# A nanobody on the helical face of a Nif11 domain-containing protein

The surface covered here is mostly helical. Aromatic and aliphatic side chains fill its middle, charged ones ring it, and a short loop closes one end. It belongs to a Nif11 domain-containing protein from Lentisphaerota, and the binder is a nanobody (VHH). All structures and effects on this page come from a prediction model, not from measurements, and real binding may differ.

Target: MSKENIVLFYAHLERDPELRRKAMSFREIYEKQEDVIDAFINFAGKLGYEFTFREFMEHMYSQARERE

Starting binder: QVQLVESGGGSVQAGGSLRLSCAASGTTLSEYNLGWFRQAPGKEREGVAALIKLTRAAYYADSVKGRFTVSLDNAKNTVYLQMNSLKPEDTALYYCAAIRYERSPGGRFIAYSYWGQGTQVTVSA

Predicted starting complex, target first:
């Protein structure tokens, strides 16, 4: 569920350069790295792709996605 | 063929510092979200630090904030974890991971991830 949301979020950003640019801009808006990450997660959630950063970290460490 | 190789682990006294390296071959790390993870004996694996490509921001677990720093050296294709003010509780096997998203031949957008075999960090009191 959350893993699918993460992949769908990145697919949406790949299709929409404006949304990708907005996500990239958070570093320029927020000084603290935590705030940049929180903005990134909240942005995804507002687009319908809910996940926590813990779930994102677990997603990085997944053998199932090494192969198609 | 993509490979991630961790190094820089070892034994150190509490209060000491270590720098872990994760060198990549077969790919370019700047194209990935990057993470450092650790697992102590008898404990669950935990994320320690991440460097998110899109935002260029670093994230740290609460237990390591202010002591650990993740960074990427594009020229050496290596991600580092600088660990300062080490504590016995930091004792664990540390490993790096990289993930990126691509369209598969079937048209689905999927994730590709890779990780290393780990490097041991032991912090004595």
């Amino acid at each position: 569920m959350s893993k699918e949301n993460i992949v769908l979020f990145y697919a949406h950003l790949e299709r929409d350069p404006e949304l990708r640019r907005k996500a990239m801009s958070f570093r320029e808006i927020y000084e603290k790295q935590e705030d940049v990450i929180d903005a990134f997660i909240n942005f995804a959630g507002k687009l319908g792709y809910e996940f926590t950063f813990r779930e994102f970290m677990e997603h990085m460490y997944s053998q199932a996605r090494e192969r198609e | 063929q993509v490979q991630l190789v961790e190094s820089g682990g070892g034994s150190v006294q509490a209060g000491g510092s270590l720098r872990l390296s994760c060198a990549a071959s077969g790919t370019t790390l700047s194209e990935y979200n990057l993470g450092w993870f650790r697992q102590a004996p008898g404990k669950e694996r935990e994320g320690v630090a991440a460097l998110i490509k899109l935002t260029r921001a670093a994230y740290y677990a609460d237990s390591v904030k202010g002591r650990f720093t993740v960074s990427l050296d594009n020229a050496k294709n290596t991600v580092y974890l600088q660990m300062n003010s080490l504590k016995p509780e930091d004792t664990a096997l540390y490993y790096c991971a990289a993930i990126r998203y691509e369209r598969s031949p079937g048209g689905r957008f999927i994730a590709y991830s890779y990780w290393g075999q780990g490097t041991q960090v032991t912090v004595s009191a």

Residues are numbered sequentially along each chain. In the starting model, the binder's CDR2 lies over target Val36, Ile37, Phe40 and Phe53. Its CDR3 reaches target Tyr10, Glu14, His59 and Met60, and CDR1 adds a hydrogen bond from Asn33 to target Tyr10. Each mutant below carries one mutation on the best design so far, and the mutation is kept only if the mutant is predicted to improve on that design.

## CDR2 and the CDR3 loop

p.Ala58Thr in the binder: likely a much poorer binder than the best design so far. Ala58, in CDR2, uses its backbone to hydrogen-bond with target Gln33. The model finds no reliable placement for the Thr58 mutant. Threonine still has a backbone to offer, so the problem may be its extra bulk at this close contact.

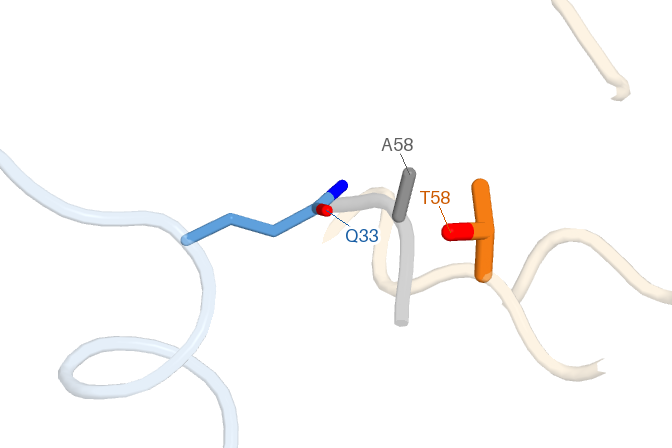
Close-up of p.Ala58Thr near target Gln33, with the old side chain in gray, the new one in orange and the target in blue. Each close-up shows one of several predicted models, with close polar atoms joined by dashes; a bond that most other predictions lack is treated as absent in the text.

When p.Ser104Val is introduced in CDR3, the complex with the target is predicted to be much weaker. Ser104 has no lasting contact with the target, and the mutant's pose is too uncertain to read. The contacts therefore do not explain this result.

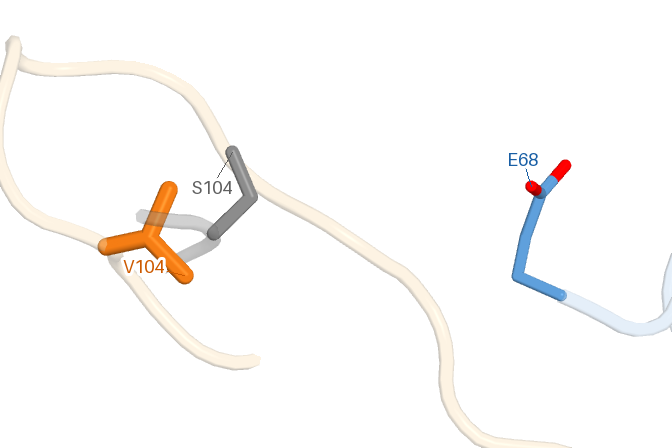
Close-up of p.Ser104Val, with target Glu68 drawn.

Seemingly, the p.Arg56Trp variant's predicted affinity for the target is lower than that of the best design so far. Arg56, in CDR2, lies against target Arg27. The tryptophan mutant has no dependable pose, so its new contacts are unknown. One possible reason is the loss of arginine's positive charge, since acidic target residues such as Glu28 are close by.

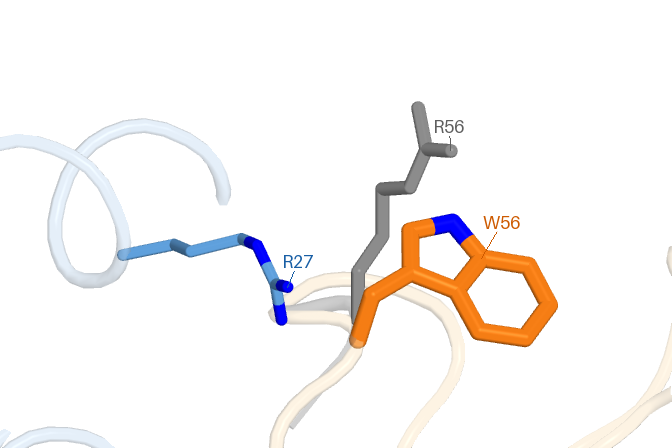
Close-up of p.Arg56Trp, with target Arg27 drawn.

p.Ile52Ala in the binder: likely a much poorer binder than the best design so far. Ile52 sits in the middle of CDR2 and nestles among target Ile37, Phe40, Phe53 and Phe56. The model cannot place the mutant with confidence. Alanine is probably too small to fill the same greasy space.

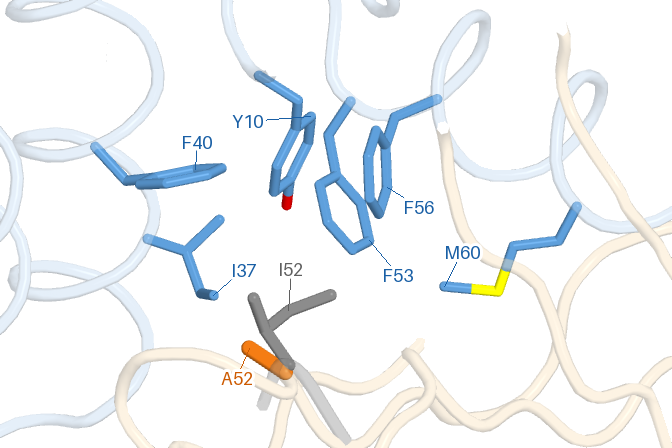
Close-up of p.Ile52Ala, the variant laid onto the earlier design's pose, with target Tyr10, Ile37, Phe40, Phe53, Phe56 and Met60.

## CDR3 beside the target's C-terminal end

When p.Tyr112Leu is introduced in CDR3, the complex with the target is predicted to be much tighter. Tyr112 only grazes target Arg65 and Glu66, and Leu112 has no lasting contact at all. Elsewhere, binder Thr55 now reaches target Ile37, and binder Arg56 hydrogen-bonds to the backbone of target Met24. Against that, binder Ile52 loses target Phe53, and binder Tyr101 loses its packing on target Ile6 and His59. This mixed exchange does not account for so large a predicted gain. The mutant becomes the best design so far, and Leu112 is carried forward.

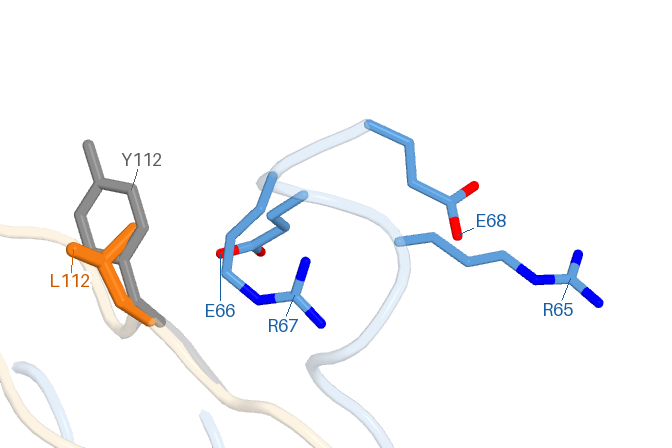
Close-up of p.Tyr112Leu, with target Arg65, Glu66, Arg67 and Glu68.

Seemingly, the p.Tyr114Gly variant's predicted affinity for the target is far lower than that of the best design so far. Tyr114, also in CDR3, has no steady target contact in this design, and the glycine mutant has no trustworthy pose. The ring may matter more for the shape of the loop than for touching the target, though the contacts cannot show this.

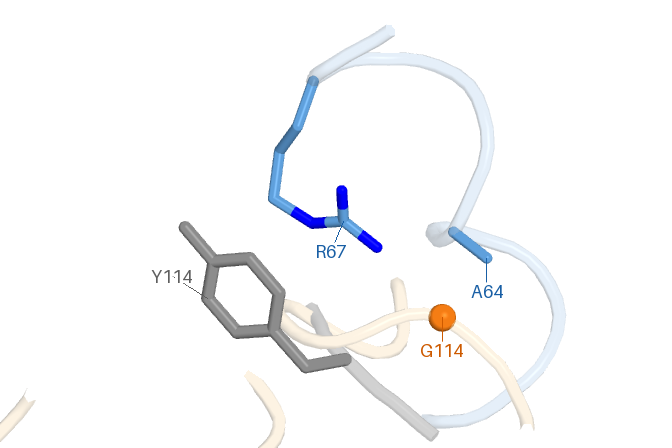
Close-up of p.Tyr114Gly, the variant laid onto the earlier design's pose, with target Ala64 and Arg67.

p.Tyr101Ser in the binder: likely a much poorer binder than the best design so far. Tyr101, in CDR3, stacks against target Tyr10 and hydrogen-bonds to target His59. No reliable pose emerges for the mutant. Serine is polar but has no aromatic ring, which is probably what this spot misses.

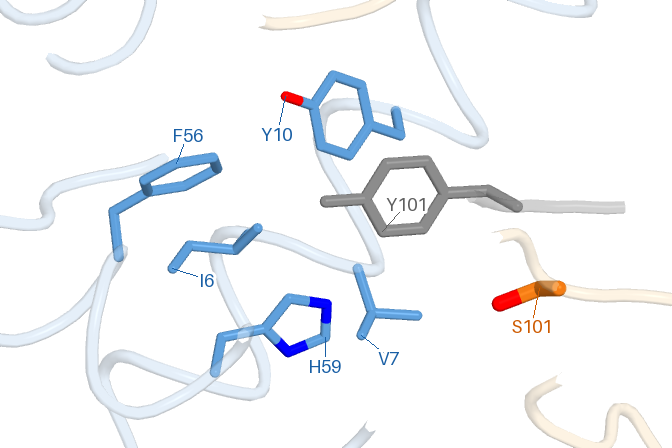
Close-up of p.Tyr101Ser, with target Ile6, Val7, Tyr10, Phe56 and His59.

When p.Ser113Leu is introduced in CDR3, the complex with the target is predicted to be much weaker. The side chain of Ser113 hydrogen-bonds to the backbone of target Gln63 and rests against that residue. The mutant's position is left unresolved. Leucine cannot make the hydrogen bond, and it is also bulkier, which may be the greater difficulty.

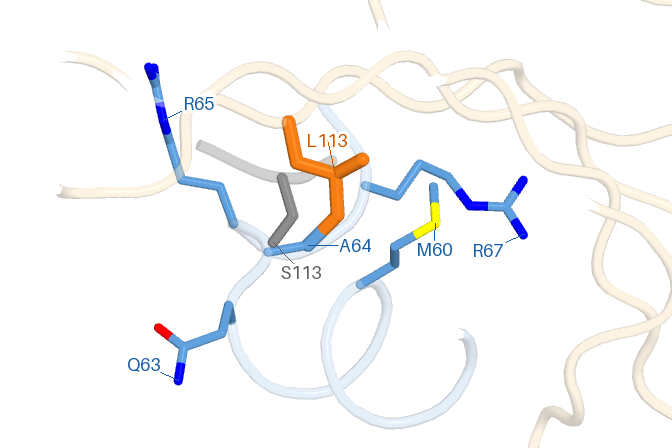
Close-up of p.Ser113Leu, with target Met60, Gln63, Ala64, Arg65 and Arg67.

## From CDR1 to CDR3, around target Met60

Seemingly, the p.Leu34Ile variant's predicted affinity for the target is about the same as that of the best design so far. Leu34, in CDR1, makes only marginal contact with target Met60, and so does Ile34. Binder Ile52 gains target Phe53, while binder Tyr59 loses target Ile37. The two side chains are alike in size and greasiness, which fits the small effect. Leu34 stays.

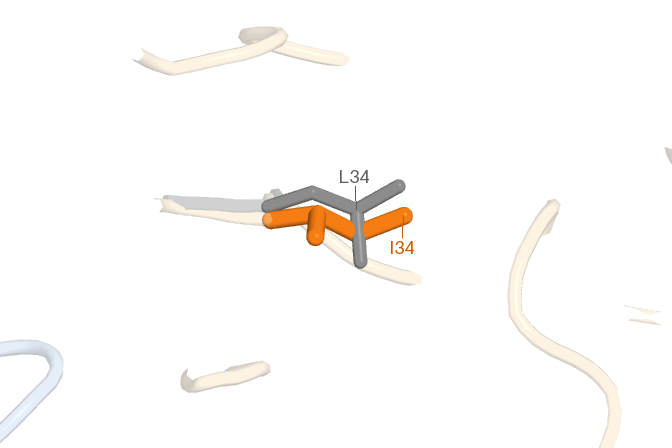
Close-up of p.Leu34Ile, with no target residue near enough to be drawn.

p.Ser113Asp in the binder: likely a much poorer binder than the best design so far. This mutation returns to the serine that bonds to the backbone of target Gln63. The model again gives no dependable pose. Aspartate can accept a hydrogen bond, so polarity alone does not seem to be enough. Like leucine, it is larger than serine.

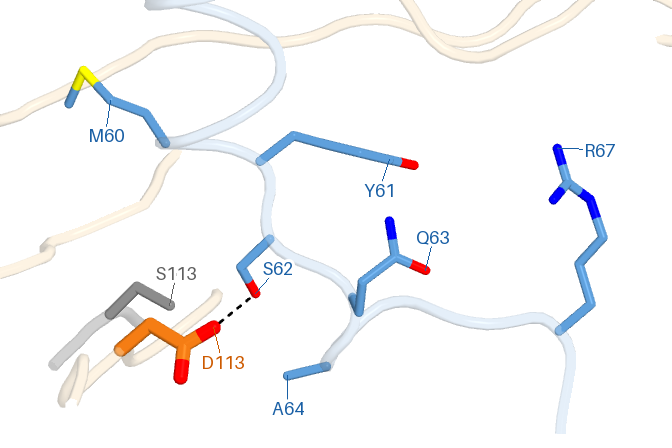
Close-up of p.Ser113Asp, with target Met60, Tyr61, Ser62, Gln63, Ala64 and Arg67.

When p.Ile99Val is introduced in CDR3, the complex with the target is predicted to be little different. Ile99 leans on target His59 and Met60, and Val99 keeps only Met60. Binder Tyr101 picks up packing on target His59, which may offset the loss. Valine is slightly smaller but just as greasy. Ile99 stays.

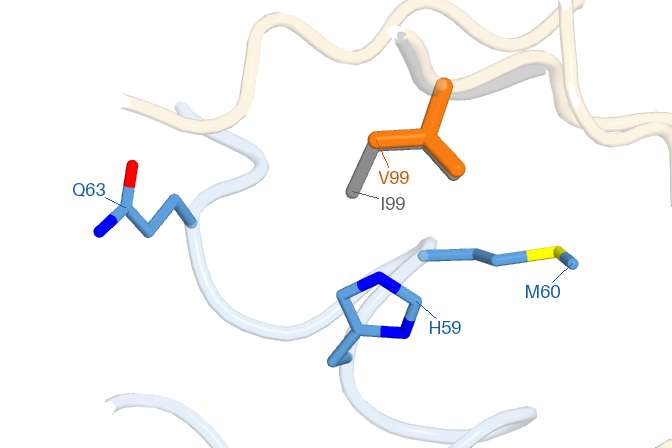
Close-up of p.Ile99Val, with target His59, Met60 and Gln63.

Seemingly, the p.Tyr114Arg variant's predicted affinity for the target is far lower than that of the best design so far. Neither Tyr114 nor Arg114 holds a steady contact with the target. The one listed change is that binder Arg103 now sits near target Arg15, an unfavorable pairing of like charges. Glycine and arginine both remove the aromatic ring, so its loss may be the common cause.

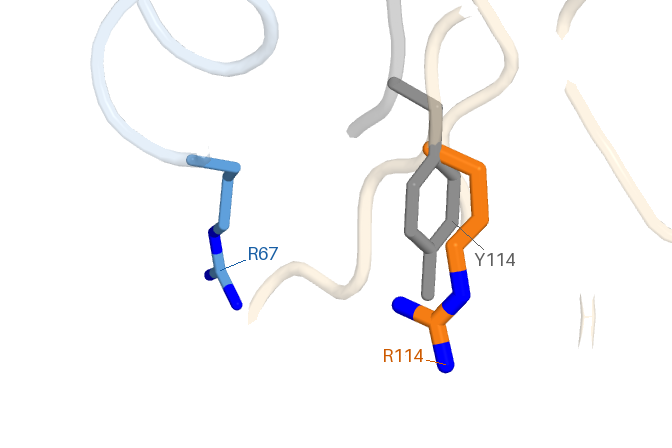
Close-up of p.Tyr114Arg, with target Arg67 drawn.

## CDR2 from target Arg27 to Phe40

p.Arg56Tyr in the binder: likely a much poorer binder than the best design so far. Arg56 now does several jobs. Its side chain hydrogen-bonds to the backbone of target Met24, packs on target Arg27 and forms a salt bridge with target Glu28, while its own backbone hydrogen-bonds to Arg27. Tyr56 keeps only the packing on Arg27. Tyrosine has no positive charge to pair with Glu28, and the same is true of tryptophan. Binder Ile52 gains target Phe53, but binder Leu54 loses target Ala23.

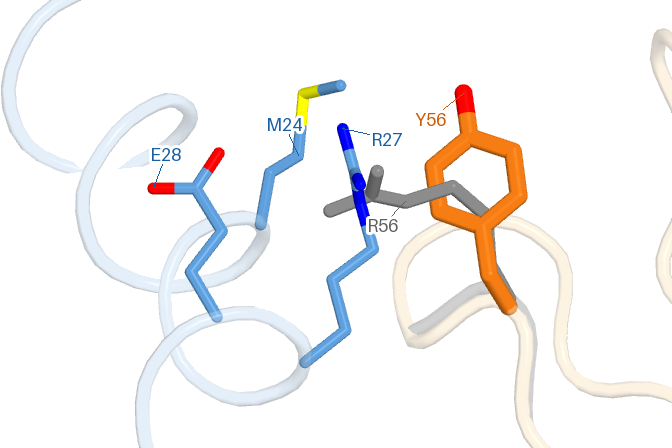
Close-up of p.Arg56Tyr, with target Met24, Arg27 and Glu28.

When p.Thr55Ile is introduced in CDR2, the complex with the target is predicted to be tighter. Thr55 and Ile55 touch the same three target residues, Val36, Ile37 and Phe40. Isoleucine is greasier, which probably suits this patch better. Binder Ile52 regains target Phe53 and binder Tyr101 gains Val7, while packing is lost from binder Asn33 to target Phe56 and from binder Ile52 and Leu54 to target Phe40. The mutant becomes the best design so far, now carrying Ile55 and Leu112.

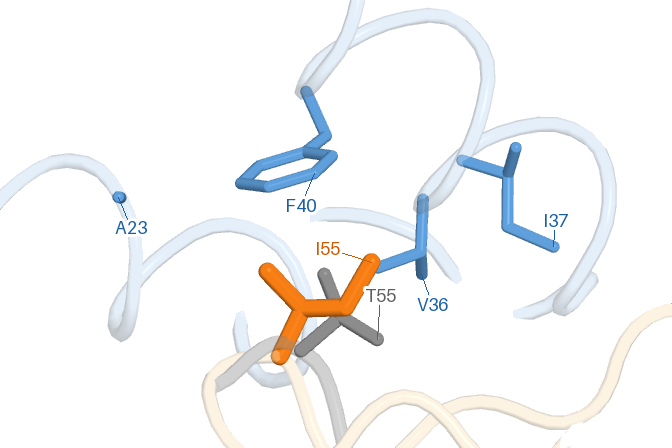
Close-up of p.Thr55Ile, with target Ala23, Val36, Ile37 and Phe40.

Seemingly, the p.Ile55Gly variant's predicted affinity for the target is far lower than that of the best design so far. Ile55 covers target Val36, Ile37 and Phe40. The mutant has no settled pose. Glycine has no side chain to cover that patch, a likely reason for the drop.

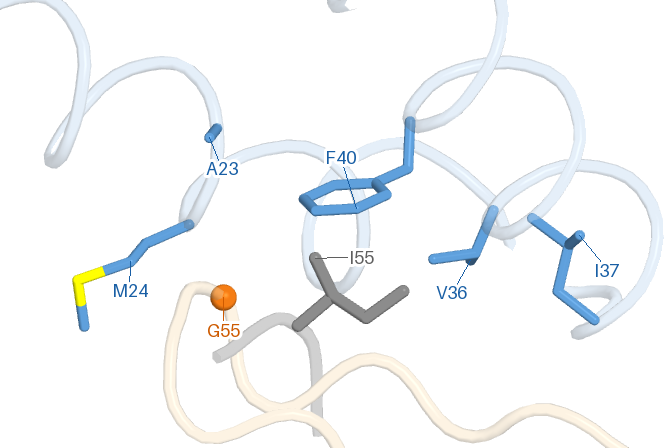
Close-up of p.Ile55Gly, with target Ala23, Met24, Val36, Ile37 and Phe40.

## CDR3 across target Tyr10, Glu14 and Gln63

p.Ser113Leu in the binder, now alongside Ile55: likely a much poorer binder than the best design so far. Here Ser113 has only light contact with target Met60, Ser62, Gln63 and Ala64, and no hydrogen bond is seen. Leu113 packs on Gln63 and Ala64, and binder Leu54 gains Phe40. More contact thus comes with a worse prediction. Leucine's bulk may strain the loop, but the contacts do not prove it.

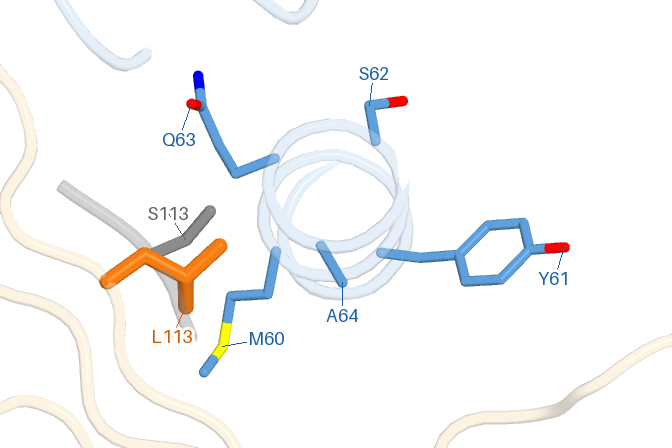
Close-up of p.Ser113Leu, with target Met60, Tyr61, Ser62, Gln63 and Ala64.

When p.Tyr101Glu is introduced in CDR3, the complex with the target is predicted to be much weaker. Tyr101 packs on target Val7 and Tyr10 and hydrogen-bonds to His59. Glu101 keeps Tyr10 and the bond to His59 but loses Val7. Binder Asn33 also loses its hydrogen bond to Tyr10, and binder Ile52 loses Phe53, though binder Leu54 gains Phe40. A charged chain without a ring is probably a poor match for this greasy spot.

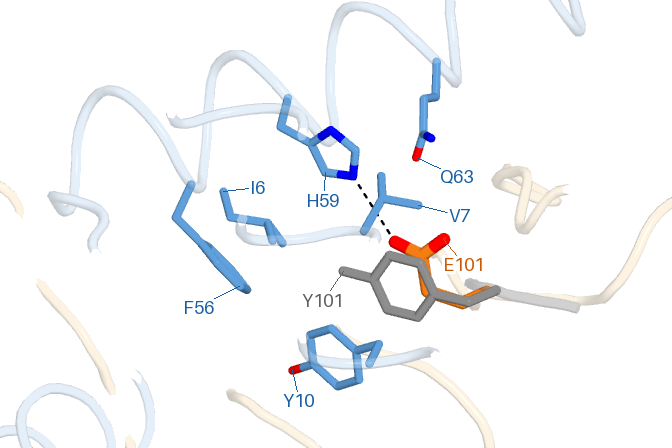
Close-up of p.Tyr101Glu, with target Ile6, Val7, Tyr10, Phe56, His59 and Gln63.

Seemingly, the p.Tyr101Thr variant's predicted affinity for the target is far lower than that of the best design so far. Thr101 holds none of tyrosine's contacts with target Val7, Tyr10 and His59. The hydrogen bond from binder Asn33 to Tyr10 goes too, as do binder Phe37's packing on Met60 and binder Ile52's on Ile37. Binder Leu54 gains Phe40 and binder Ser113 gains Ala64. Threonine is likely too small to replace the ring.

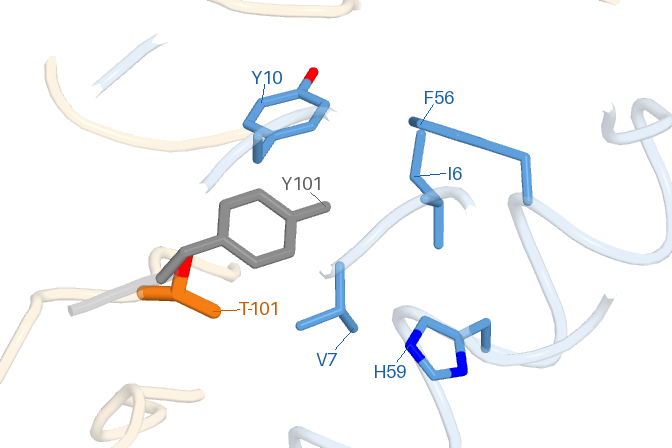
Close-up of p.Tyr101Thr, with target Ile6, Val7, Tyr10, Phe56 and His59.

p.Arg103Tyr in the binder: likely on par with the best design so far. Arg103, in CDR3, forms a salt bridge with target Glu14, whereas Tyr103 merely brushes it. The salt bridge seems to add little to the predicted affinity. Arg103 stays.

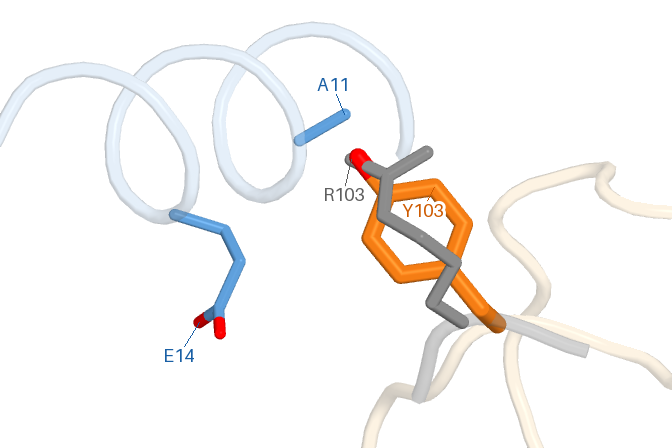
Close-up of p.Arg103Tyr, with target Ala11 and Glu14.

## The whole interface

The overall best is the p.Thr55Ile/p.Tyr112Leu mutant, predicted to bind far better than the starting design.

Final binder: QVQLVESGGGSVQAGGSLRLSCAASGTTLSEYNLGWFRQAPGKEREGVAALIKLIRAAYYADSVKGRFTVSLDNAKNTVYLQMNSLKPEDTALYYCAAIRYERSPGGRFIALSYWGQGTQVTVSA

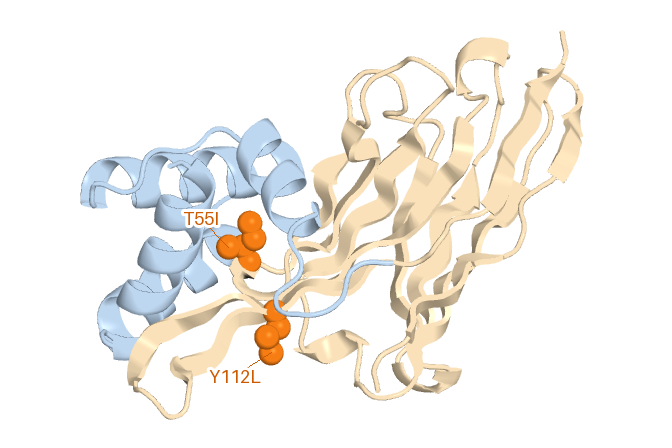
The whole final complex, with the target in pale blue, the binder in pale orange and the side chains that differ from the start as orange spheres.

## What this target wants from a binder

The predictions favor a greasy CDR2 center. Position 52 needs more than alanine to fill the space around target Ile37, Phe53 and Phe56. Position 55 does best with isoleucine over target Val36, Ile37 and Phe40; threonine is weaker and glycine far worse. At position 56, arginine is favored over both aromatic residues tried, plausibly for its charge near target Glu28. Position 58 is best left as alanine.

In CDR3, tyrosine at 101 is the clearest need: serine, threonine and glutamate all do far worse, even though glutamate keeps the bond to target His59. Position 113 favors small serine over leucine or aspartate, and 114 favors tyrosine over glycine or arginine. Leucine at 112 is strongly favored and valine at 104 strongly disfavored, both for reasons the contacts leave open.

Some positions tolerate change. Isoleucine at 34, valine at 99 and tyrosine at 103 are all predicted to make little difference. Binder Phe37, Phe109 and Trp115 also touch the target in the final model, but no mutation tests them.